Our target was a DUF2922 domain-containing protein from Clostridium: MIEKSLVMSFANELDKKFTVTVKDIKENVEESTINSIMEYIIENDVFMTSGGSLVSKVSANIISKEVTNFEVK

The starting binder was an antibody Fv: VH: QVQLQQSGPEDVKPGASVKISCKASGYPVDSVHAVWNWVKQSPGKGLEWLAHILAFGVAGYNPSLKSRATLTVDKSSSTVYLELRSLTSEDSSVYYCARGDILPGNYTIYYWGQGTTVTVSS VL: DIVMTQTPSSLPVSLGDQASISCRSSQSLVHSTGKQYLEWYLQKPGQSPKLLIYKVSNRYSGVPDRFSGSGSGTDFTLKISRVEAEDLGIYYCFQNGFRISTFGAGTKLELK

Here is the predicted structure of the unmutated complex.
């Protein structure tokens, strides 16, 4: 079983990192779409942080987790 | 093609709560680039944007709601909900759900439900 | 909140006329990327709103080319080069680029 998460990191007005994680992504997400989601989050001021609004993109990753289950007595 | 089917009319008393559903078909409700919106229209009046929720659960609300609203997304039923609490006669309106997508270089609202009439009367 | 002031509130026309609707925002809609999320919608009686124009001047799929949007900053215009009967209804401008999205009050396009 493969579980995918989208991890997006931003910088706020105080140059502190803020990370948003979207779990359980079922679809393939292209780089251009990820960039647009991050732009939307900045432009629409979706998150308020202790260091102000998010102002720039830092990084984005897809983390894939493979779970192999074993039967135990 | 995306279709949005909203729950039927509500006739309630002041102080009550309502929970309006918006069932999506033809497209996953939890697509990562989906933005779900709710819009109010009072009888004979214009449109008022109420709130949005991103598919990953982050919501933003118009201050005019005075913290009386909650948006949720239910993946298992492909449904988005608007809950309105502490209703007054001023909440009597048609409520639309609407969906937009975040695409490269653009985001806007494309699809609208048929509307749900809420009537608040003594 | 960004206030969207829409004029006129009612616009009587004859079929075939050119129509022009104004929308003014209380602050600039320009983002650092140069984008402006200014949209125009048409709502016909008994129907849900329908998207006409997005990002100031881009026609949505299926929208006739007699509709055009223009403007920048705080001043925006929707023009209809030749009004047809199917164009009658209430037009709304909408800004969708900030934390709180806002509609104009609407312009009713109606026959004289």
């Amino acid at each position: 079983m493969i579980e995918k998460s989208l991890v997006m990191s931003f910088a706020n007005e105080l140059d502190k990192k803020f990370t948003v994680t979207v779990k359980d992504i079922k679809e393939n997400v292209e780089e251009s779409t990820i960039n647009s989601i991050m732009e939307y989050i900045i432009e629409n001021d979706v998150f308020m942080t202790s260091g102000g609004s998010l102002v720039s993109k830092v990084s984005a990753n897809i983390i894939s987790k493979e779970v192999t289950n074993f039967e135990v007595k | 093609q995306v279709q949005l089917q909203q729950s039927g009319p509500e006739d309630v008393k002041p102080g009550a709560s309502v929970k309006i559903s918006c069932k999506a078909s033809g497209y996953p409700v939890d697509s990562v680039h989906a933005v779900w919106n709710w819009v109010k229209q009072s009888p004979g009046k214009g449109l008022e944007w109420l709130a949005h929720i991103l598919a990953f659960g982050v919501a933003g609300y118009n201050p005019s709601l005075k913290s009386r609203a909650t948006l949720t997304v239910d993946k298992s039923s492909s449904t988005v909900y608007l809950e309105l609490r502490s209703l007054t006669s001023e909440d009597s309106s048609v409520y639309y759900c609407a969906r937009g997508d975040i695409l490269p270089g653009n985001y806007t609202i494309y699809y609208w439900g048929q509307g749900t009439t809420v009537t608040v009367s003594s | 909140d960004i206030v969207m002031t829409q004029t006129p509130s009612s616009l009587p026309v004859s079929l075939g006329d050119q129509a022009s609707i104004s929308c003014r925002s209380s602050q600039s809609l320009v983002h650092s990327t140069g984008k402006q999320y200014l949209e125009w919608y048409l709502q016909k009686p008994g129907q849900s709103p329908k998207l006409l124009i997005y990002k100031v001047s881009n026609r949505y799929s299926g929208v006739p080319d007699r509709f055009s949007g223009s403007g920048s900053g705080t001043d925006f215009t929707l023009k209809i080069s030749r009004v047809e009967a199917e164009d009658l209804g209430i037009y709304y401008c909408f800004q969708n680029g900030f934390r709180i999205s806002t509609f104009g009050a609407g312009t009713k396009l109606e026959l004289k």

The site included a target helix carrying Ser36, Ile37, Tyr40, Glu43 and Asn44, the following loop with Asp45, Val46 and Phe47, and a strand with Val20 and Val22. Antibody residues take H: or L: for the heavy or light chain, each numbered sequentially, and target residues have no prefix. Every structure and effect on binding was computed, and none was measured. Each design was built on the best so far, the baseline.

We began with H:His33Asn, a variant that showed better predicted binding. The histidine had rested against Ile37, and the asparagine kept that contact while also reaching Thr33. A smaller polar side chain may have fitted this turn of the helix more comfortably. This design became the baseline.

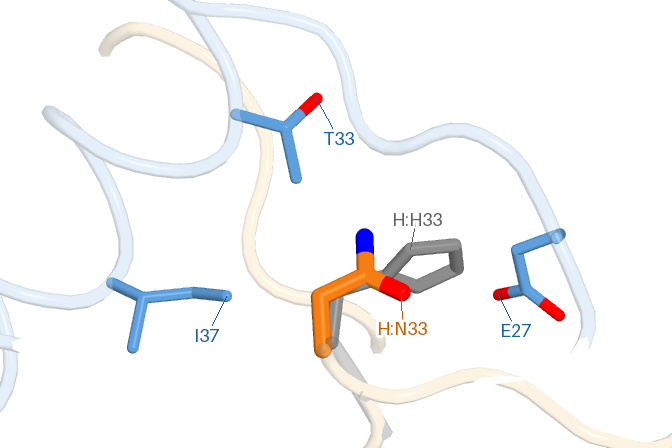
H:His33Asn near Glu27, Thr33 and Ile37, with the old side chain gray, the new one orange and target residues blue. Only one of the repeated predictions is pictured each time, with dashes for its possible hydrogen bonds; some don't hold up in repeat predictions, and the text doesn't count them.

Following H:Val35Ile, L:Phe98Leu and L:Arg99Leu, the complex was predicted to be far less stable. H:Ile35 still lay against Tyr40, and L:98 remained marginal. L:Leu99, however, gave up the arginine's salt bridge to Asp45 and its hydrogen bond to that residue's backbone, and the L:Lys35 salt bridge to Glu39 also disappeared. Lost charge pairing was a plausible cause, though no mutation was isolated.

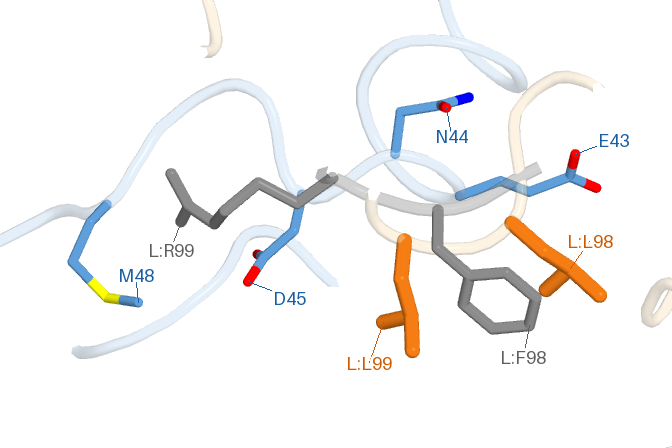
L:Arg99Leu and L:Phe98Leu beside Glu43, Asn44, Asp45 and Met48.

We assessed H:Leu54Phe, H:Ile102Gln and H:Tyr107Lys; the binder was predicted to fall far short of the baseline. All three original residues had pressed against Tyr40, and H:Tyr107 had also hydrogen-bonded to Glu43 and Asn44. The variant could not be placed reliably, so disruption of the largely nonpolar cluster around Tyr40 remained an inference.

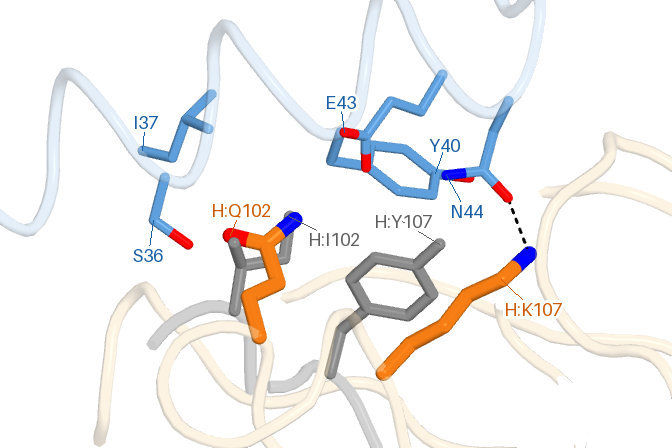
H:Ile102Gln and H:Tyr107Lys with Ser36, Ile37, Tyr40, Glu43 and Asn44.

Relative to the baseline, H:Thr108Ala, L:Thr33Ser and L:Asn96Val strengthened the predicted association. Neither H:Ala108 nor L:Ser33 held a steady contact, while L:Val96 grazed Tyr40 as well as the Asn44 its predecessor had brushed. Elsewhere, H:His52 gained packing with Asn44, H:Leu54 with Ile41 and H:Phe56 with Ile37, although H:Leu103 lost its backbone hydrogen bond to Ser36. The benefit may therefore have been indirect, through the seating of the loops. All three mutations were carried forward.

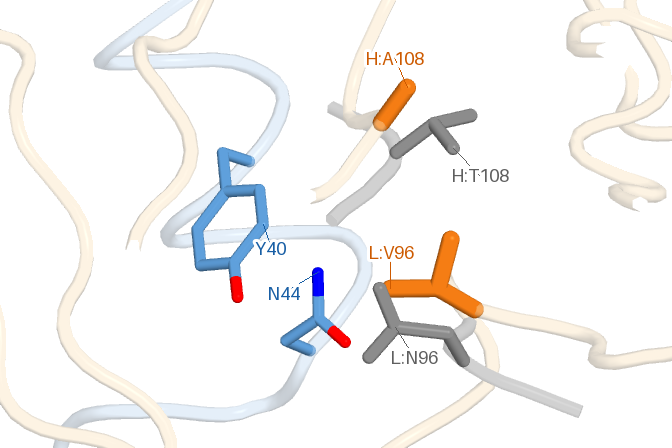
L:Asn96Val and H:Thr108Ala shown with Tyr40 and Asn44.

The variant with H:Ile102Tyr and H:Leu103Asp showed much poorer predicted binding. The tyrosine met Ser36, Ile37 and Tyr40 as the isoleucine had, and the aspartate's backbone bonded to Ser36. But H:Asn33 came away from Ile37, and H:Phe56 from Ile37 and Ile41. The larger ring may have held neighbouring loops off the helix, or the added negative charge may have suited this acidic site poorly.

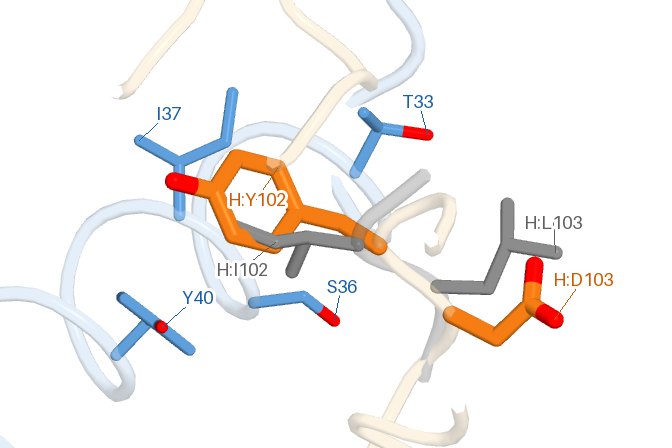
H:Ile102Tyr and H:Leu103Asp beside Thr33, Ser36, Ile37 and Tyr40.

Following H:Val32Glu and H:Ile102Phe, the modelled complex was far less stable. The valine had sat against Ile25 and Val29, nonpolar neighbours unlikely to welcome a carboxylate, and the isoleucine against Ser36, Ile37 and Tyr40. No trustworthy arrangement emerged for the variant, leaving its contacts unknown.

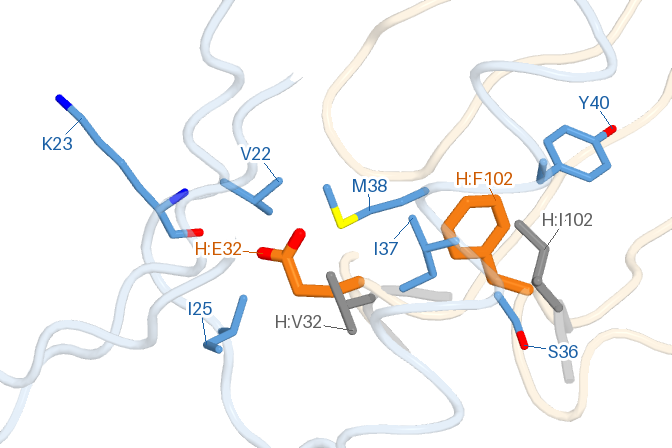
H:Val32Glu and H:Ile102Phe laid onto the baseline's pose, near Val22, Ile25, Ser36, Ile37 and Tyr40.

We assessed H:Leu54Arg with H:Tyr107Phe; the binder was predicted to underperform the baseline by a wide margin. One mutation put a charge where leucine had touched Tyr40 and Ile41, and the other removed the hydroxyl from a tyrosine that had hydrogen-bonded to Glu43. Either could have mattered, but the variant's placement was too uncertain to say more.

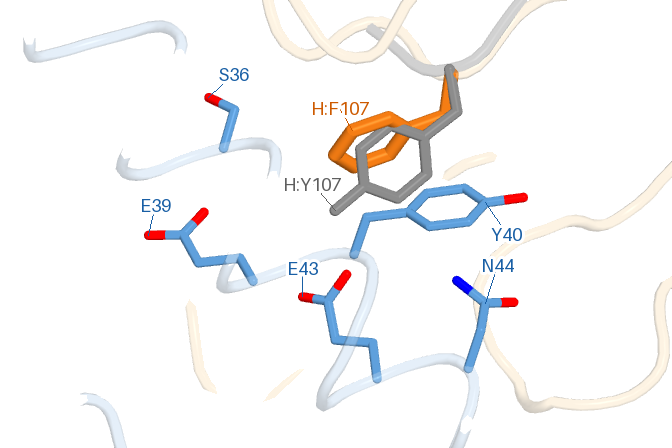
H:Tyr107Phe laid onto the baseline's pose, near Ser36, Glu39, Tyr40, Glu43 and Asn44.

Relative to the baseline, L:Tyr37His left the predicted association about the same. Both rings only brushed Glu43, which suggested that little depended on the difference between them. The baseline kept its tyrosine.

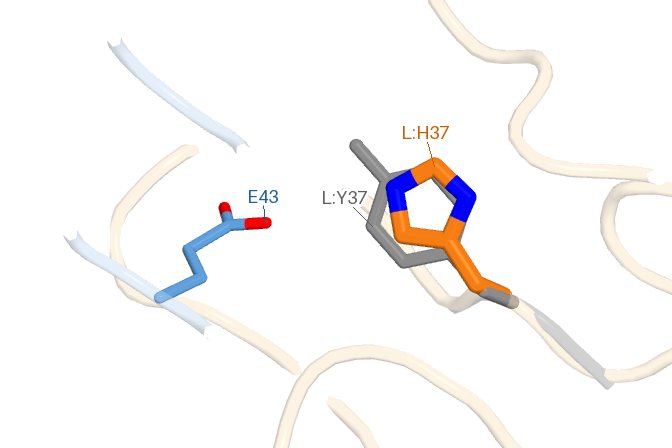
L:Tyr37His next to Glu43.

The variant with H:Asp101Glu and L:Tyr37Asn showed better predicted binding. Their own contacts did not explain it: H:101 had no steady partner before or after, and L:37 still only skimmed Glu43. Around them, the backbones of H:Leu103 and H:Gly105 gained hydrogen bonds to Ser36, and H:Val32 exchanged Ile25 for Ile37, while H:Asn33 left Thr33 and Ile37. Perhaps the third heavy-chain loop had settled better against the helix. Both mutations entered the baseline.

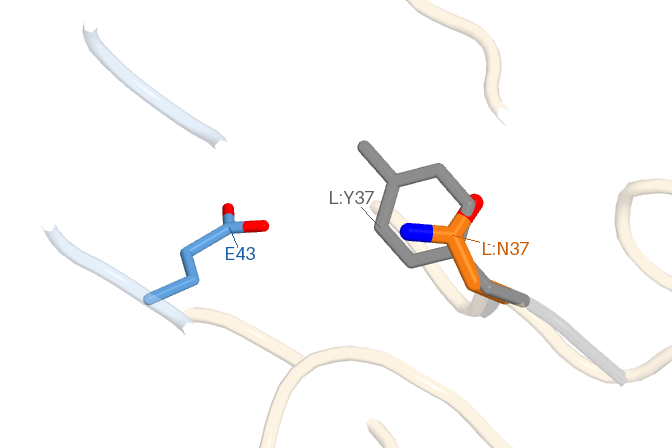
L:Tyr37Asn next to Glu43.

Following H:Tyr107Leu alone, the complex was predicted to be far less stable. Leucine still touched Tyr40, yet the backbone hydrogen bonds from H:Leu103 and H:Gly105 to Ser36 were gone. Nonpolar contact alone was apparently insufficient here, and the tyrosine may also have braced the loop so that its backbone faced Ser36.

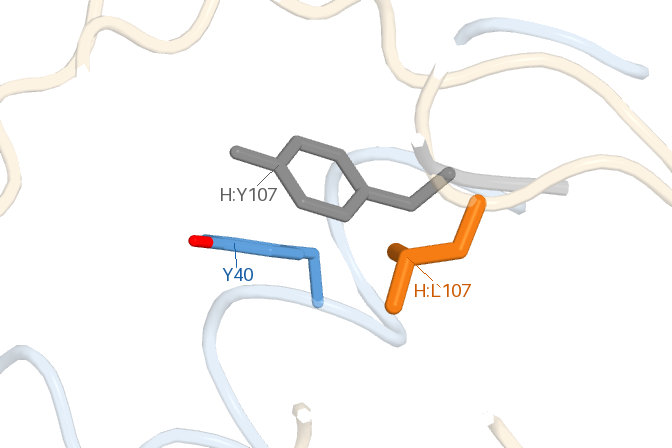
H:Tyr107Leu beside Tyr40.

We assessed H:Phe56Leu with H:Tyr107Arg; the binder was predicted to perform far below the baseline. The phenylalanine had spanned Val20, Val22 and Phe47, whereas leucine reached only Val22. The arginine found no lasting partner in place of Tyr40, and the backbone bonds to Ser36 were lost again. Thinner packing on two separate patches probably contributed.

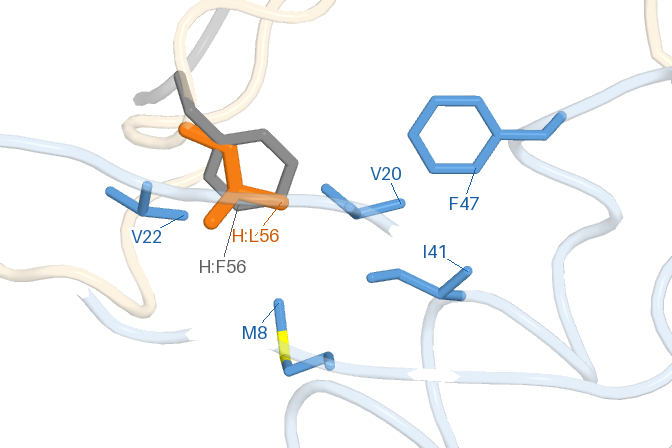
H:Phe56Leu among Met8, Val20, Val22, Ile41 and Phe47.

Relative to the baseline, H:Phe56His, H:Ala59His and L:Arg99Gly weakened the predicted association. H:His56 kept Val20 and Val22 but lost Phe47, and H:59 stayed at the fringe of Val46. Glycine, having no side chain, could not keep the salt bridge to Asp45. That loss, or a more polar ring on a hydrophobic patch, could have accounted for the decline.

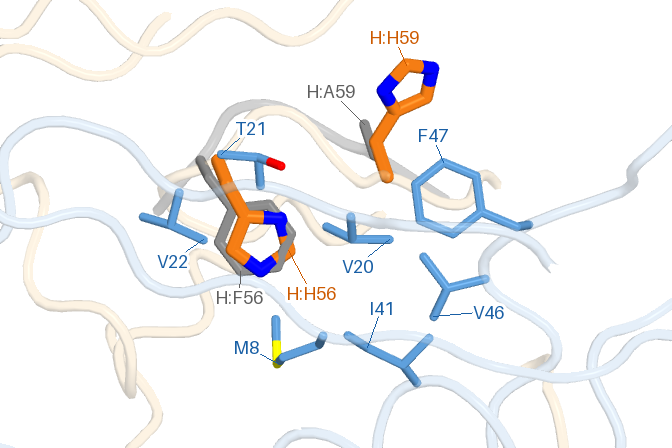
H:Phe56His and H:Ala59His near Val20, Val22, Val46 and Phe47.

The variant with L:His31Gln and L:Asn37Leu showed essentially unchanged predicted binding. Glutamine lay against Glu43 as histidine had, and leucine gave up only a glancing contact with it. H:Ser31 gained a hydrogen bond to Glu27 and H:Asn33 returned to Ile37, without evident net benefit. This edge of the interface seemed tolerant, and neither mutation was kept.

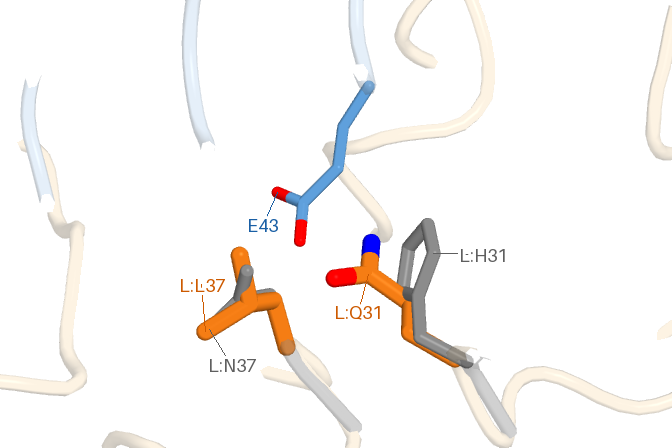
L:His31Gln and L:Asn37Leu around Glu43.

Following H:Ile102Phe, this time on its own, the modelled complex was less stable. The ring touched the same Ser36, Ile37 and Tyr40, but H:His52 lost its packing with Asn44 and H:Leu54 with Tyr40. New hydrogen bonds from H:Ser31 to Glu27 and L:Asn37 to Glu43 did not compensate. As with tyrosine here, extra bulk may have disturbed the neighbours' fit.

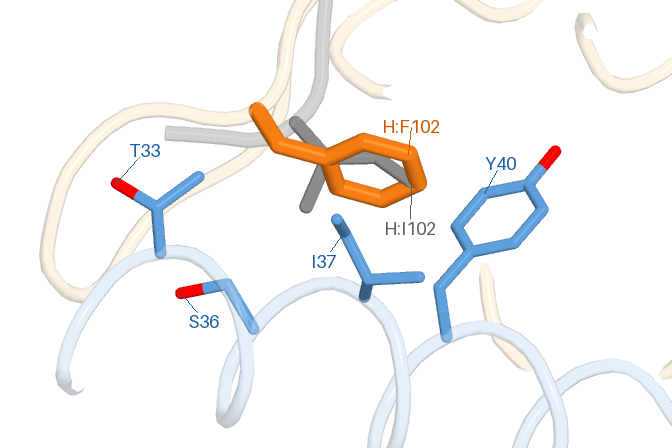
H:Ile102Phe beside Thr33, Ser36, Ile37 and Tyr40.

We assessed H:Val35Thr, H:Phe56Pro and H:Tyr107Lys; the binder was predicted to trail far behind the baseline. Threonine stayed on Tyr40, but proline retained only Val20 and lysine had no consistent contact. The binder shifted, with H:His52 leaving Tyr40 and Asn44 while L:His31 picked up Ile42. Removing two aromatic side chains together may have loosened its original seating.

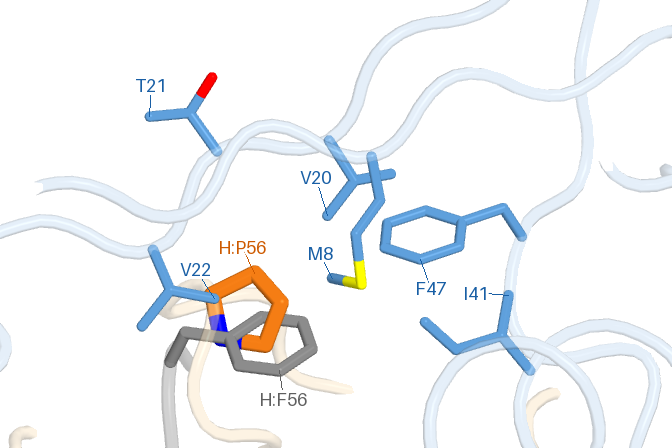
H:Phe56Pro near Met8, Val20, Val22, Ile41 and Phe47.

Relative to the baseline, H:Ala59Val, H:Ile102Trp and H:Pro104His greatly weakened the predicted association. Tryptophan added Thr33 to the isoleucine's partners, histidine traded the proline's contact with Ser32 for a hydrogen bond to Glu30, and H:59 lost its faint touch on Val46. Meanwhile H:Val32 left Ile37, H:Leu54 left Ile41, and H:Leu103 lost its bond to Ser36. Contacts at the rim seemed a poor exchange for those at the centre.

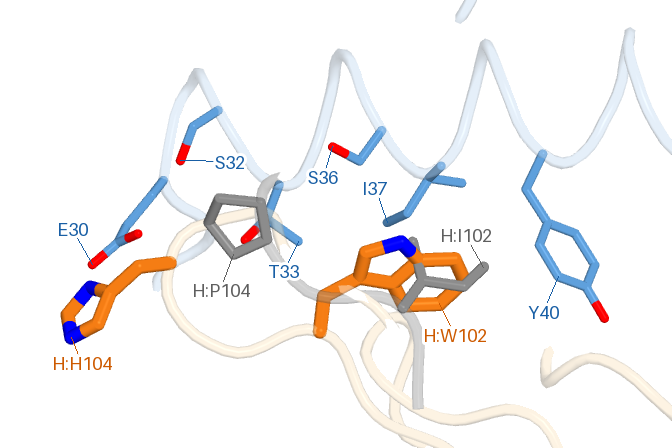
H:Ile102Trp and H:Pro104His with Glu30, Ser32, Thr33, Ser36, Ile37 and Tyr40.

The variant with H:Val35Ala, H:Leu54Asp and L:Gly97Asp showed much poorer predicted binding. Alanine no longer reached Tyr40, H:Asp54 kept none of the leucine's contacts with Tyr40, Ile41 and Val46, and L:Asp97 lost the glycine's backbone hydrogen bond to Asn44. H:His52 also parted from Tyr40. Stripping the packing around that ring probably hurt, as might adding two carboxylates near an acidic surface.

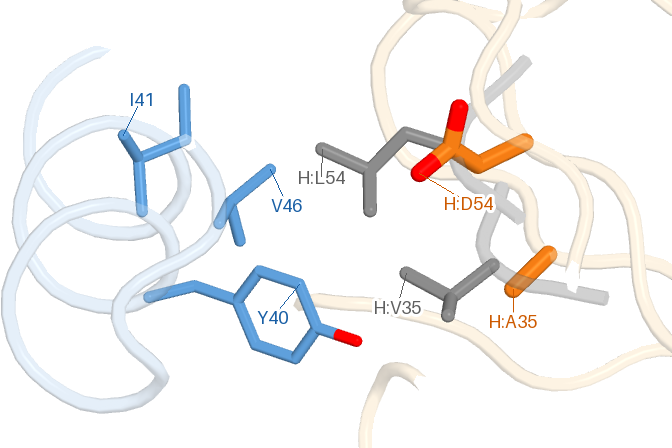
H:Leu54Asp and H:Val35Ala beside Tyr40, Ile41 and Val46.

Following L:Ser101Pro, the complex was predicted to be far less stable. Both residues only grazed Asn44, and the loss of packing between H:His52 and Asn44 hardly explained so large an effect. Proline restricts the backbone and removes its amide hydrogen, so it may have distorted the third light-chain loop.

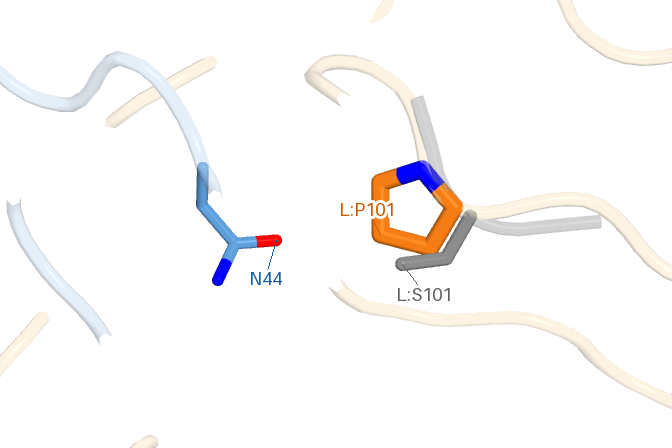
L:Ser101Pro next to Asn44.

The best design thus carried H:His33Asn, H:Asp101Glu, H:Thr108Ala, L:Thr33Ser, L:Tyr37Asn and L:Asn96Val. It was predicted to bind far better than the starting antibody, with a confidently modelled interface.

Its sequence was: VH: QVQLQQSGPEDVKPGASVKISCKASGYPVDSVNAVWNWVKQSPGKGLEWLAHILAFGVAGYNPSLKSRATLTVDKSSSTVYLELRSLTSEDSSVYYCARGEILPGNYAIYYWGQGTTVTVSS VL: DIVMTQTPSSLPVSLGDQASISCRSSQSLVHSSGKQNLEWYLQKPGQSPKLLIYKVSNRYSGVPDRFSGSGSGTDFTLKISRVEAEDLGIYYCFQVGFRISTFGAGTKLELK

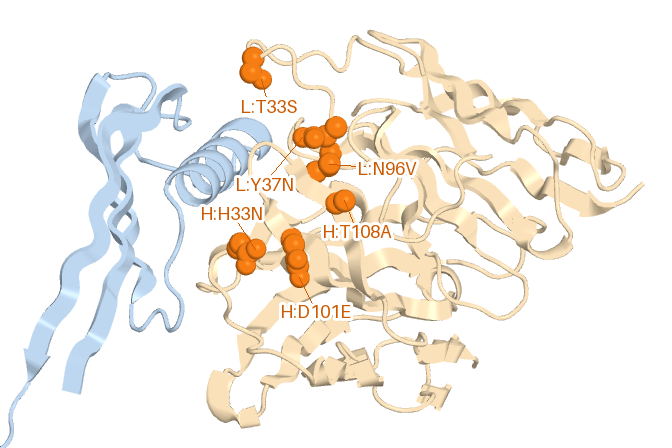
The whole final complex, with the target pale blue, the binder pale orange and the side chains that differ from the start as orange spheres.

So what did this target want? The predictions favored a close, largely hydrophobic enclosure for Tyr40, made of valine at H:35, leucine at H:54, isoleucine at H:102 and tyrosine at H:107, with H:His52 adding a hydrogen bond. Single mutations supported isoleucine over phenylalanine at H:102 and tyrosine over leucine at H:107. Other preferences rested on contacts or combined mutations: an aromatic, nonpolar H:56 spanning Val20, Val22 and Phe47, with small hydrophobic residues at H:32 and H:58.

Around that core, the favored design paired the positive L:Lys35 with Glu39 and Glu43, and L:Arg99 with Asp45. Its loops offered backbone hydrogen bonds from H:Leu103 and H:Gly105 to Ser36, and from L:Gly97 to Asn44. The predictions disfavored designs with large rings at H:102, charges at H:32, H:54 or H:107, loss of the arginine at L:99, or proline at L:101. The predicted gains came from changes at the margins that left the core side chains in place.